Student: Which surface does this nanobody cover? Its target is a non-specific lipid-transfer protein from Juglandaceae.

Target sequence: MERKTNLMAFGLMMMLLILSATTARADLCQDALKSLMPCFAFLTGFSPPPPNAGCCQGAQDVLNKATTSADRKALCVCFKNVIGQGGILPDRAEQLPELCNVKTPVPIRSDVDCDKL

Starting design: EVQLLESGGGLVQPGGSLRLSCAASGFTYGFLFMSWVRQAPGKGPEWVSGIDDETGKTYYARSVEGRFTISRDNSKNTLYLQMNSLRAEDTAVYYCAKFQIPPVGGIVLLRVHRGQGTLVTVSS

Modelled complex:
């Protein structure tokens, strides 16, 4: 009884830790998209090139926070999913790093292989 | 379908002031960013200002910084643009846009809405 209870508690704690790590990855995507919200007028075609200064600052902030390979892969998947939904002009998404003078190792395309980062 | 209705445009003299409103219909859920864009007669559109509803952080084009103030009243679901020290080159149709990301869920969905515009004429 006590041993099984301890194993179930340990298993629940490990599941909670796994869920926390997964949530941290999802939170990274949402935090990045929040930082990039000033870009959406440009990315959706509502406003013309170039992206506004708030957009470019947000892009730099995202890059500064993406310090590990795992972070960069998570953001790659995030951006791929968002671009794949439609509404964002793919050419504008691809041009964004150059237009903002932001050097990113994370490709911003819907056809990218994020595992090769 | 969510609609945005701009109002408050009109004729004003140089150096004057005007406040634009953008009323949104429906409930707002999740993370919201709203922007103003303007289009002068015979010219392409120009981004003016934006606001992040969660943080209250504001953004301005250099051409309007210090003269225009963007704000939002969440209780009325309304976006404002206070325009001071108006110049002839501020003459344009002003549009608002709403960009929304739900705060929860497995799929991130970007929602975009645009209004029909309100005319601002700055002339003697």
């Amino acid at each position: 009884m006590e041993r099984k209870t301890n194993l179930m508690a340990f298993g629940l704690m490990m599941m909670l830790l796994i869920l926390s790590a997964t949530t941290a990855r999802a939170d990274l995507c949402q935090d990045a998209l929040k930082s990039l919200m000033p870009c959406f007028a440009f990315l959706t075609g509502f406003s013309p090139p170039p992206p506004n200064a708030g957009c470019c600052q947000g892009a730099q902030d995202v890059l500064n926070k993406a310090t590990t390979s795992a972070d960069r892969k998570a953001l790659c998947v995030c951006f791929k999913n968002v671009i794949g939904q439609g509404g964002i002009l793919p050419d504008r998404a691809e041009q964004l790093p150059e237009l903002c003078n932001v050097k990113t190792p994370v490709p911003i395309r819907s056809d990218v292989d994020c595992d090769k980062l | 379908e969510v609609q945005l209705l701009e109002s408050g445009g009109g004729l004003v003299q140089p150096g004057g002031s005007l406040r634009l409103s953008c009323a949104a219909s429906g409930f707002t859920y999740g993370f919201l960013f709203m922007s103003w864009v303007r289009q002068a007669p015979g010219k392409g559109p120009e981004w003016v200002s934006g606001i992040d509803d969660e943080t209250g952080k504001t953004y301005y084009a250099r051409s309007v910084e210090g003269r225009f103030t963007i704000s939002r009243d969440n209780s009325k679901n309304t976006l404002y643009l206070q325009m001071n020290s108006l110049r002839a080159e501020d003459t344009a149709v002003y549009y608002c846009a709403k960009f929304q990301i739900p705060p929860v869920g497995g799929i991130v969905l970007l929602r975009v809405h645009r209004g029909q515009g309100t005319l601002v004429t700055v002339s003697s």

Tutor: It covers a patch of helices and adjoining loops. All structures and outcomes here come from computation, not from an assay. Numbering runs sequentially along each chain, with no antibody scheme.

Student: Take F99Y+V108I, in CDR3. F99 rests on the target's F40, A41 and F46, while V108 touches target L33 and V82 and makes a backbone hydrogen bond to Q85. Is this a worse binder than the start?

Tutor: Yes, it is predicted to bind worse, so the start remains the current lead. No reliable pose emerges. Tyrosine's hydroxyl may suit those nonpolar neighbours poorly, but either substitution could be responsible.

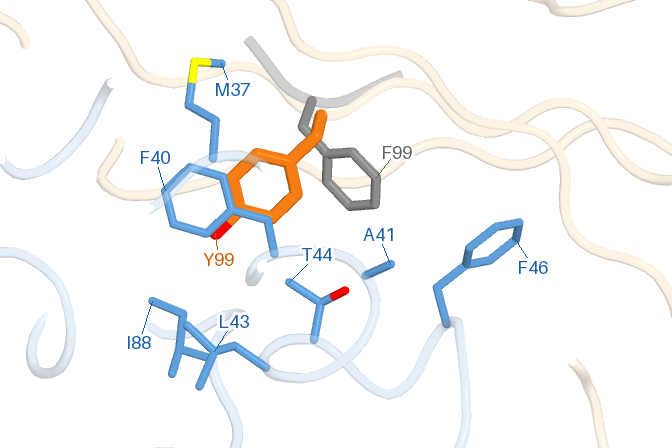
F99Y laid onto the earlier pose, with the old side chain gray, the new one orange, and target residues including F40, A41 and F46 blue. In every panel, a dashed line is a polar contact in that particular model; some don't hold up in repeat predictions, and the text doesn't count them.

Student: In CDR1, F33 lies against the target's M37 and P38. Is binding up, down or flat after F33M?

Tutor: Down, in the prediction, and the binder's placement becomes uncertain. Methionine is hydrophobic too, so the ring's particular size and flat, rigid shape probably matter.

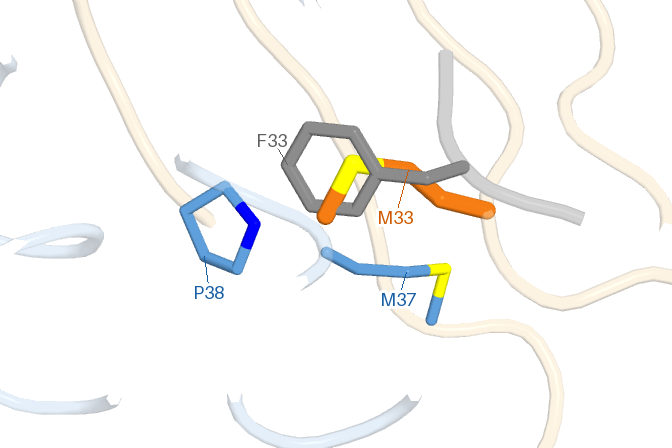
F33M beside target M37 and P38.

Student: F31 in CDR1 touches the target's Q30, K34 and M37, and P103 in CDR3 grazes that Q30. Would you expect F31L+P103I to loosen the hold?

Tutor: No, the modelled hold tightens, and this becomes the current lead. L31 keeps the same partners, while I103 sits more fully against target Q30. That added packing may explain the gain, though neither substitution is tested alone.

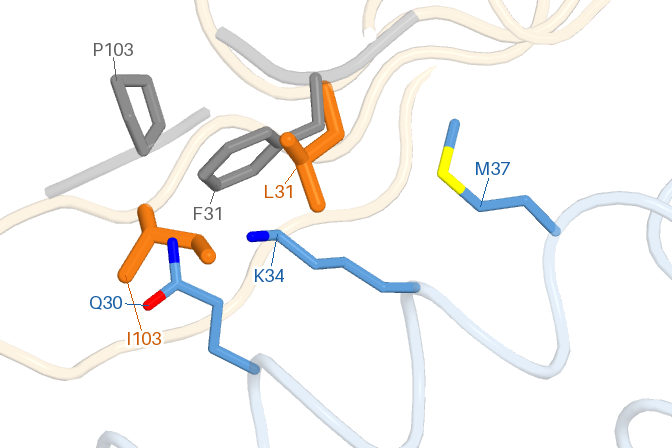
F31L+P103I with target Q30, K34 and M37.

Student: L110 in CDR3 nestles against the target's F40 and I88, with a backbone hydrogen bond to Q85. Would L110D help or hurt?

Tutor: It hurts predicted binding badly, leaving no dependable pose. Aspartate likely pays heavily for bringing a charge to an oily patch.

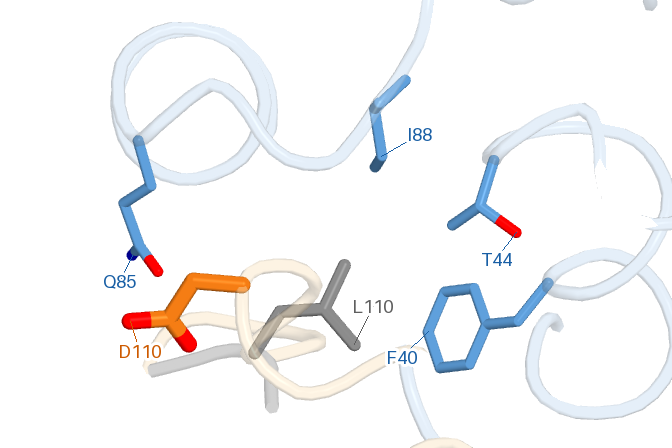
L110D laid onto the earlier pose, near target F40, Q85 and I88.

Student: In the current lead, F99 contacts the target's F40, A41, T44 and F46. Does F99H make a worse binder?

Tutor: Yes, computed binding is weaker. H99 keeps target F40 and A41 and forms a hydrogen bond to T44, but loses F46. The polar bond apparently cannot repay the lost hydrophobic packing.

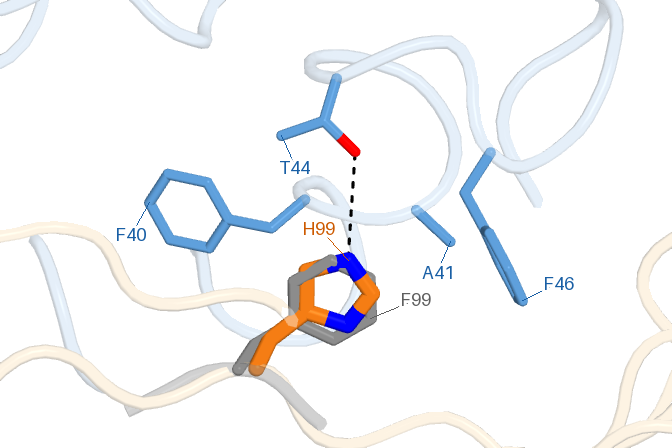
F99H among target F40, A41, T44 and F46.

Student: Y59 in CDR2 covers the target's P38 and G54, and L110 still lies on target F40 and I88. Up, down or flat after Y59L+L110W?

Tutor: Predicted binding goes down. L59 reaches only target P38, while W110 keeps leucine's contacts and adds target V82. Elsewhere, binder L31 and I101 lose target M37, and binder W47 loses target N52. The bulky tryptophan may shift the binder, or the leucine at 59 may cover too little.

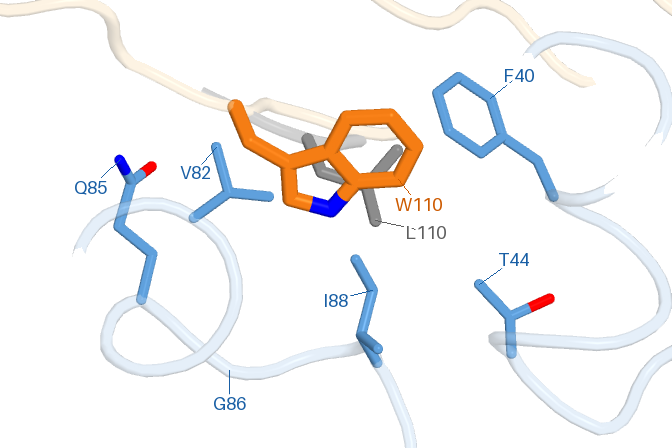
L110W near target F40, V82, Q85 and I88.

Student: F33 sits on the target's M37 and P38, while R111 in CDR3 has no lasting target contact. Would F33V+R111S loosen the hold?

Tutor: Yes, the predicted hold loosens greatly, with no trustworthy pose. I suspect valine is too small to replace the ring, although an indirect role for R111 remains possible.

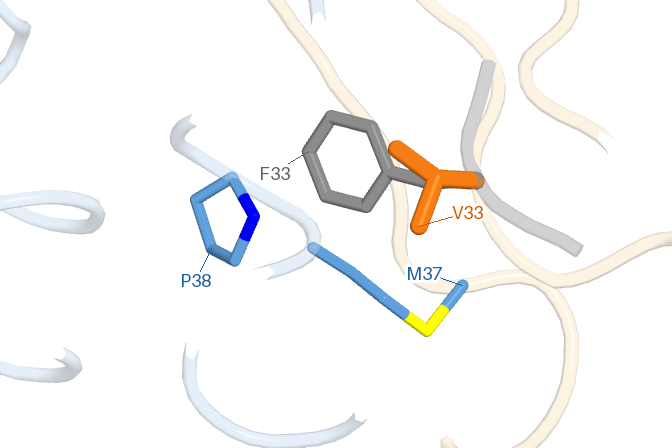
F33V laid onto the earlier pose, beside target M37 and P38.

Student: L31 meets the target's Q30, K34 and M37, and Y59 meets its P38 and G54. Would L31W+Y59T help or hurt?

Tutor: It hurts predicted binding. Neither new residue keeps a consistent contact with the target. Threonine may be too short to replace the ring, though the two effects are entangled.

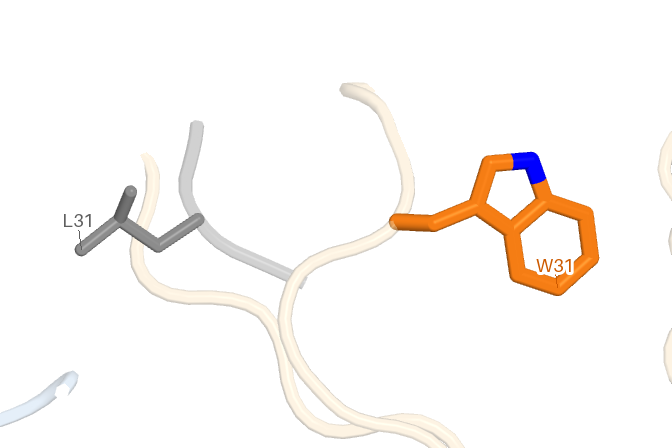
L31W, with the old binder laid onto the new pose.

Student: What about L31W+L109E? L31 has those same partners, and L109 in CDR3 only brushes the target's Q85. Is that worse than the current lead?

Tutor: No, it is predicted to bind about the same, and is not carried forward. W31 touches target K34 and M37 but not Q30, which binder V108 picks up. E109 still only skims target Q85, so its charge probably stays in water. Tryptophan's acceptability here suggests that Y59T contributes to the previous loss.

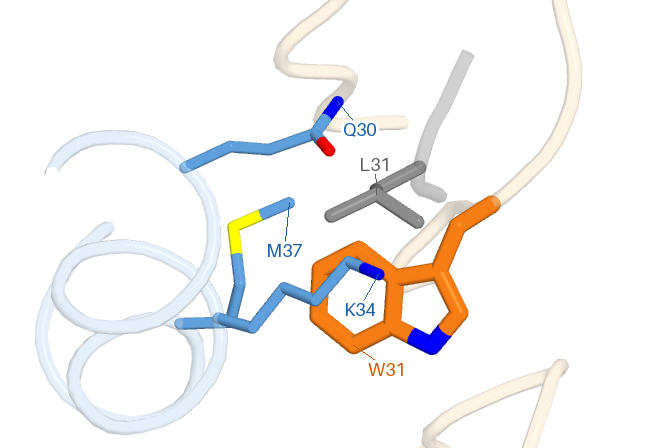
L31W with target Q30, K34 and M37.

Student: E54 in CDR2 forms a salt bridge with the target's K34, and F33 covers target M37 and P38. Up, down or flat after F33W+E54W?

Tutor: Far down, by the prediction, and no convincing pose remains. The design removes a charge pair and adds two bulky rings, and either feature could disturb the fit.

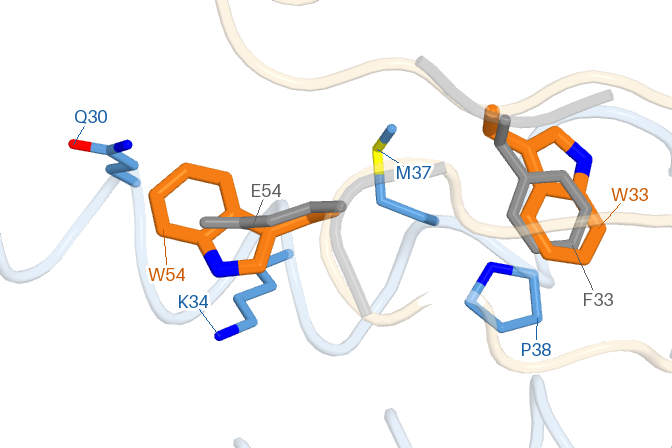
F33W+E54W near target K34, M37 and P38.

Student: In CDR3, I101 presses on the target's L33, M37 and F40, and L110 on its F40 and I88. Would I101Y+L110S loosen the hold?

Tutor: Yes, the computed hold is much looser, and the binder cannot be placed with confidence. Serine probably leaves the hydrophobic patch uncovered, while tyrosine may crowd a space that suits isoleucine.

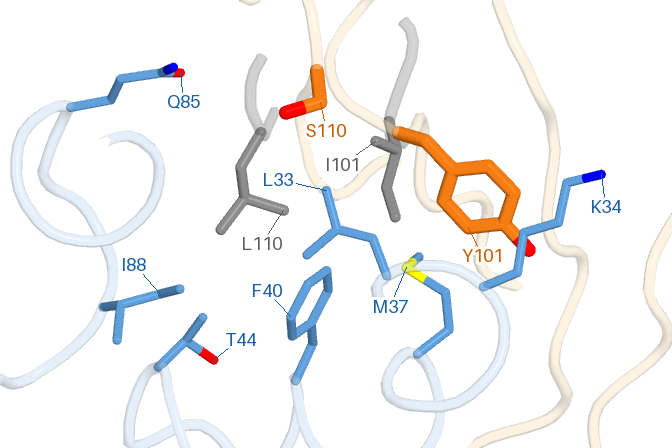
I101Y+L110S with target L33, M37, F40 and I88.

Student: S35 in CDR1 only just reaches the target's A41. Would S35A help or hurt?

Tutor: It helps predicted binding, and joins F31L+P103I in the current lead. A35 lightly touches target F46, and the binder's framework V37 gains target S47. These small shifts hardly explain the gain. Perhaps shedding a hydroxyl near a nonpolar surface makes burial easier.

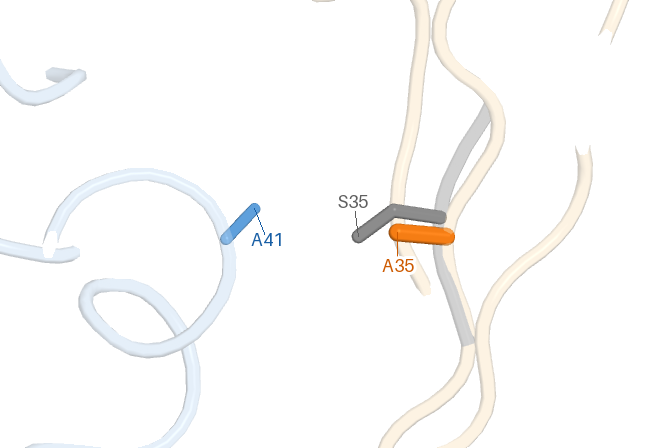
S35A beside target A41.

Student: F99 now contacts the target's F40, A41 and T44, and I103 its A26 and Q30. Does F99M+I103K make a worse binder?

Tutor: Yes, a far worse one in the prediction, with no reliable pose to inspect. Methionine gives up the aromatic face and lysine puts a charge where isoleucine packed, so both may contribute.

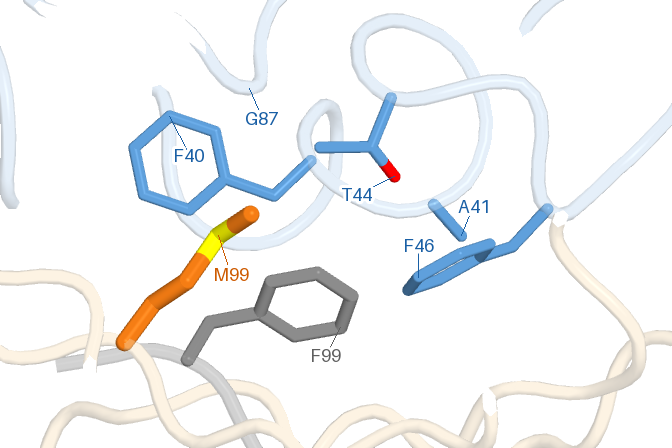
F99M among target F40, A41, T44 and F46.

Student: L31 still lies along the target's Q30, K34 and M37. Up, down or flat after L31Y?

Tutor: Predicted binding is flat, so leucine stays. Y31 keeps target K34 and M37 but not Q30, and binder F99 loses target T44. Those long, flexible neighbours of position 31 may accommodate several shapes.

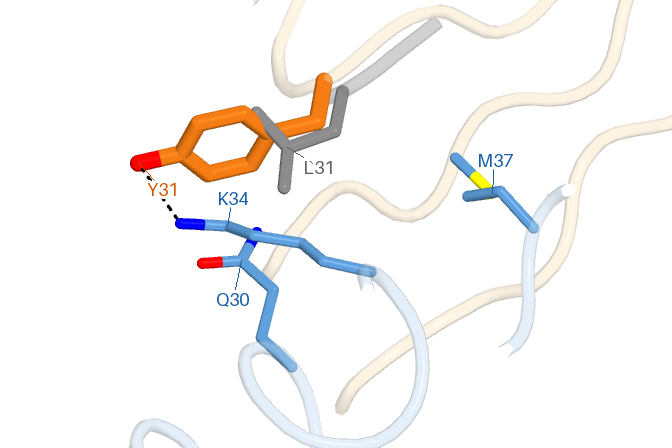
L31Y with target Q30, K34 and M37.

Student: With F33 on the target's M37 and P38, and I103 on its A26 and Q30, would F33W+I103T loosen the hold?

Tutor: Yes, the modelled hold loosens sharply. W33 keeps both partners, and T103 hydrogen-bonds to target Q30 in place of isoleucine's packing. Binder Y95 and A97 lose target F46, although binder P45 gains it, and binder V37 loses target S47. The larger ring may tilt the binder, but the lost packing at 103 could matter too.

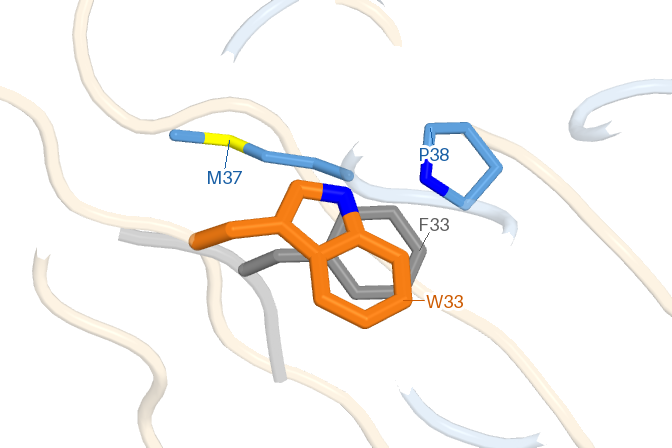
F33W beside target M37 and P38.

Student: Y59 covers the target's P38 and G54, and L109 grazes its Q85. Would Y59F+L109I help or hurt?

Tutor: It is predicted to help, and both substitutions enter the current lead. Each keeps its predecessor's contacts, while binder V108 loses one with target A26, so contacts do not explain the gain. The ring at 59 seems sufficient without its hydroxyl.

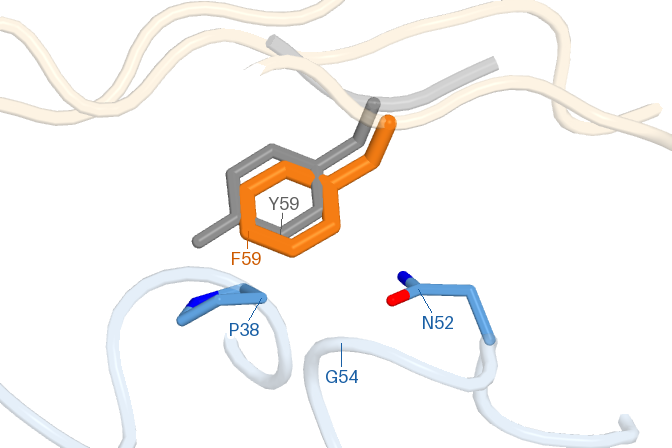
Y59F near target P38, N52 and G54.

Student: Consider F33L+I109Q, where F33 rests on the target's M37 and P38 and I109 skims its Q85. Is that worse than the current lead?

Tutor: Yes, it is predicted to bind far worse. L33 in the binder keeps target M37 but loses P38, while Q109 settles against target Q85. Binder L32 gains target K34 and F40, and binder D52 gains target M37. Meanwhile binder W47, F59 and Y95 lose target N52, G54 and F46, respectively. This suggests a shifted fit, plausibly from losing the ring, and shows that new contacts need not mean improvement.

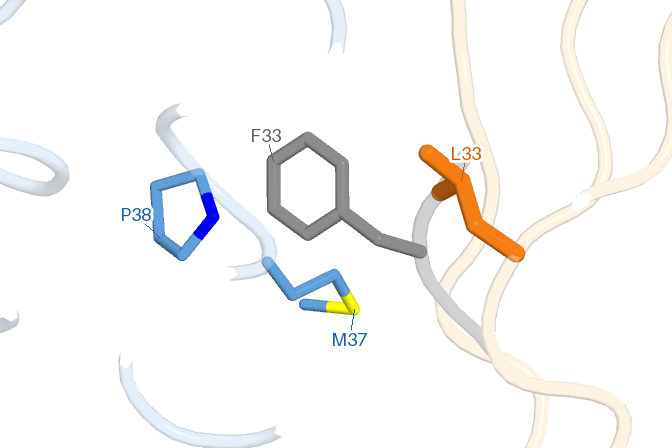
F33L beside target M37 and P38.

Student: Which design ranks best overall?

Tutor: The one carrying F31L+S35A+Y59F+P103I+L109I. It is predicted to bind far better than the start, with a confidently modelled interface.

Its sequence: EVQLLESGGGLVQPGGSLRLSCAASGFTYGLLFMAWVRQAPGKGPEWVSGIDDETGKTFYARSVEGRFTISRDNSKNTLYLQMNSLRAEDTAVYYCAKFQIPIVGGIVILRVHRGQGTLVTVSS

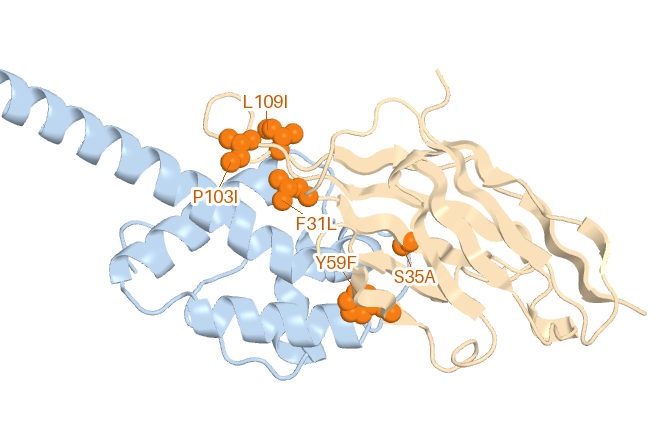
The whole final complex, with the target pale blue, the binder pale orange, and side chains that differ from the start as orange spheres.

Student: What does this target want from a binder?

Tutor: The predictions favor closely fitted hydrophobic side chains, including phenylalanine at binder 33, over target M37 and P38, and at 99, against target F40, A41, T44 and F46. Every design replacing either fares worse. They also favor aliphatic CDR3 residues: I101 on target L33, M37 and F40, I103 on target A26 and Q30, and L110 on target F40 and I88.

Around these, the best design has a ring at 59 over target P38, a small alanine at 35, and V37, Y95, A97 and R114 around target F46. It retains E54's salt bridge to target K34 and backbone hydrogen bonds from V108 and L110 to target Q85, though their separate worth is untested. Binder positions 31 and 109 appear more forgiving. The predictions argue against aspartate at 110. Less directly, through paired substitutions, they also argue against charged or small polar residues at 103, serine at 110, losing the ring at 59, and assuming that a bigger side chain fills a hydrophobic site better.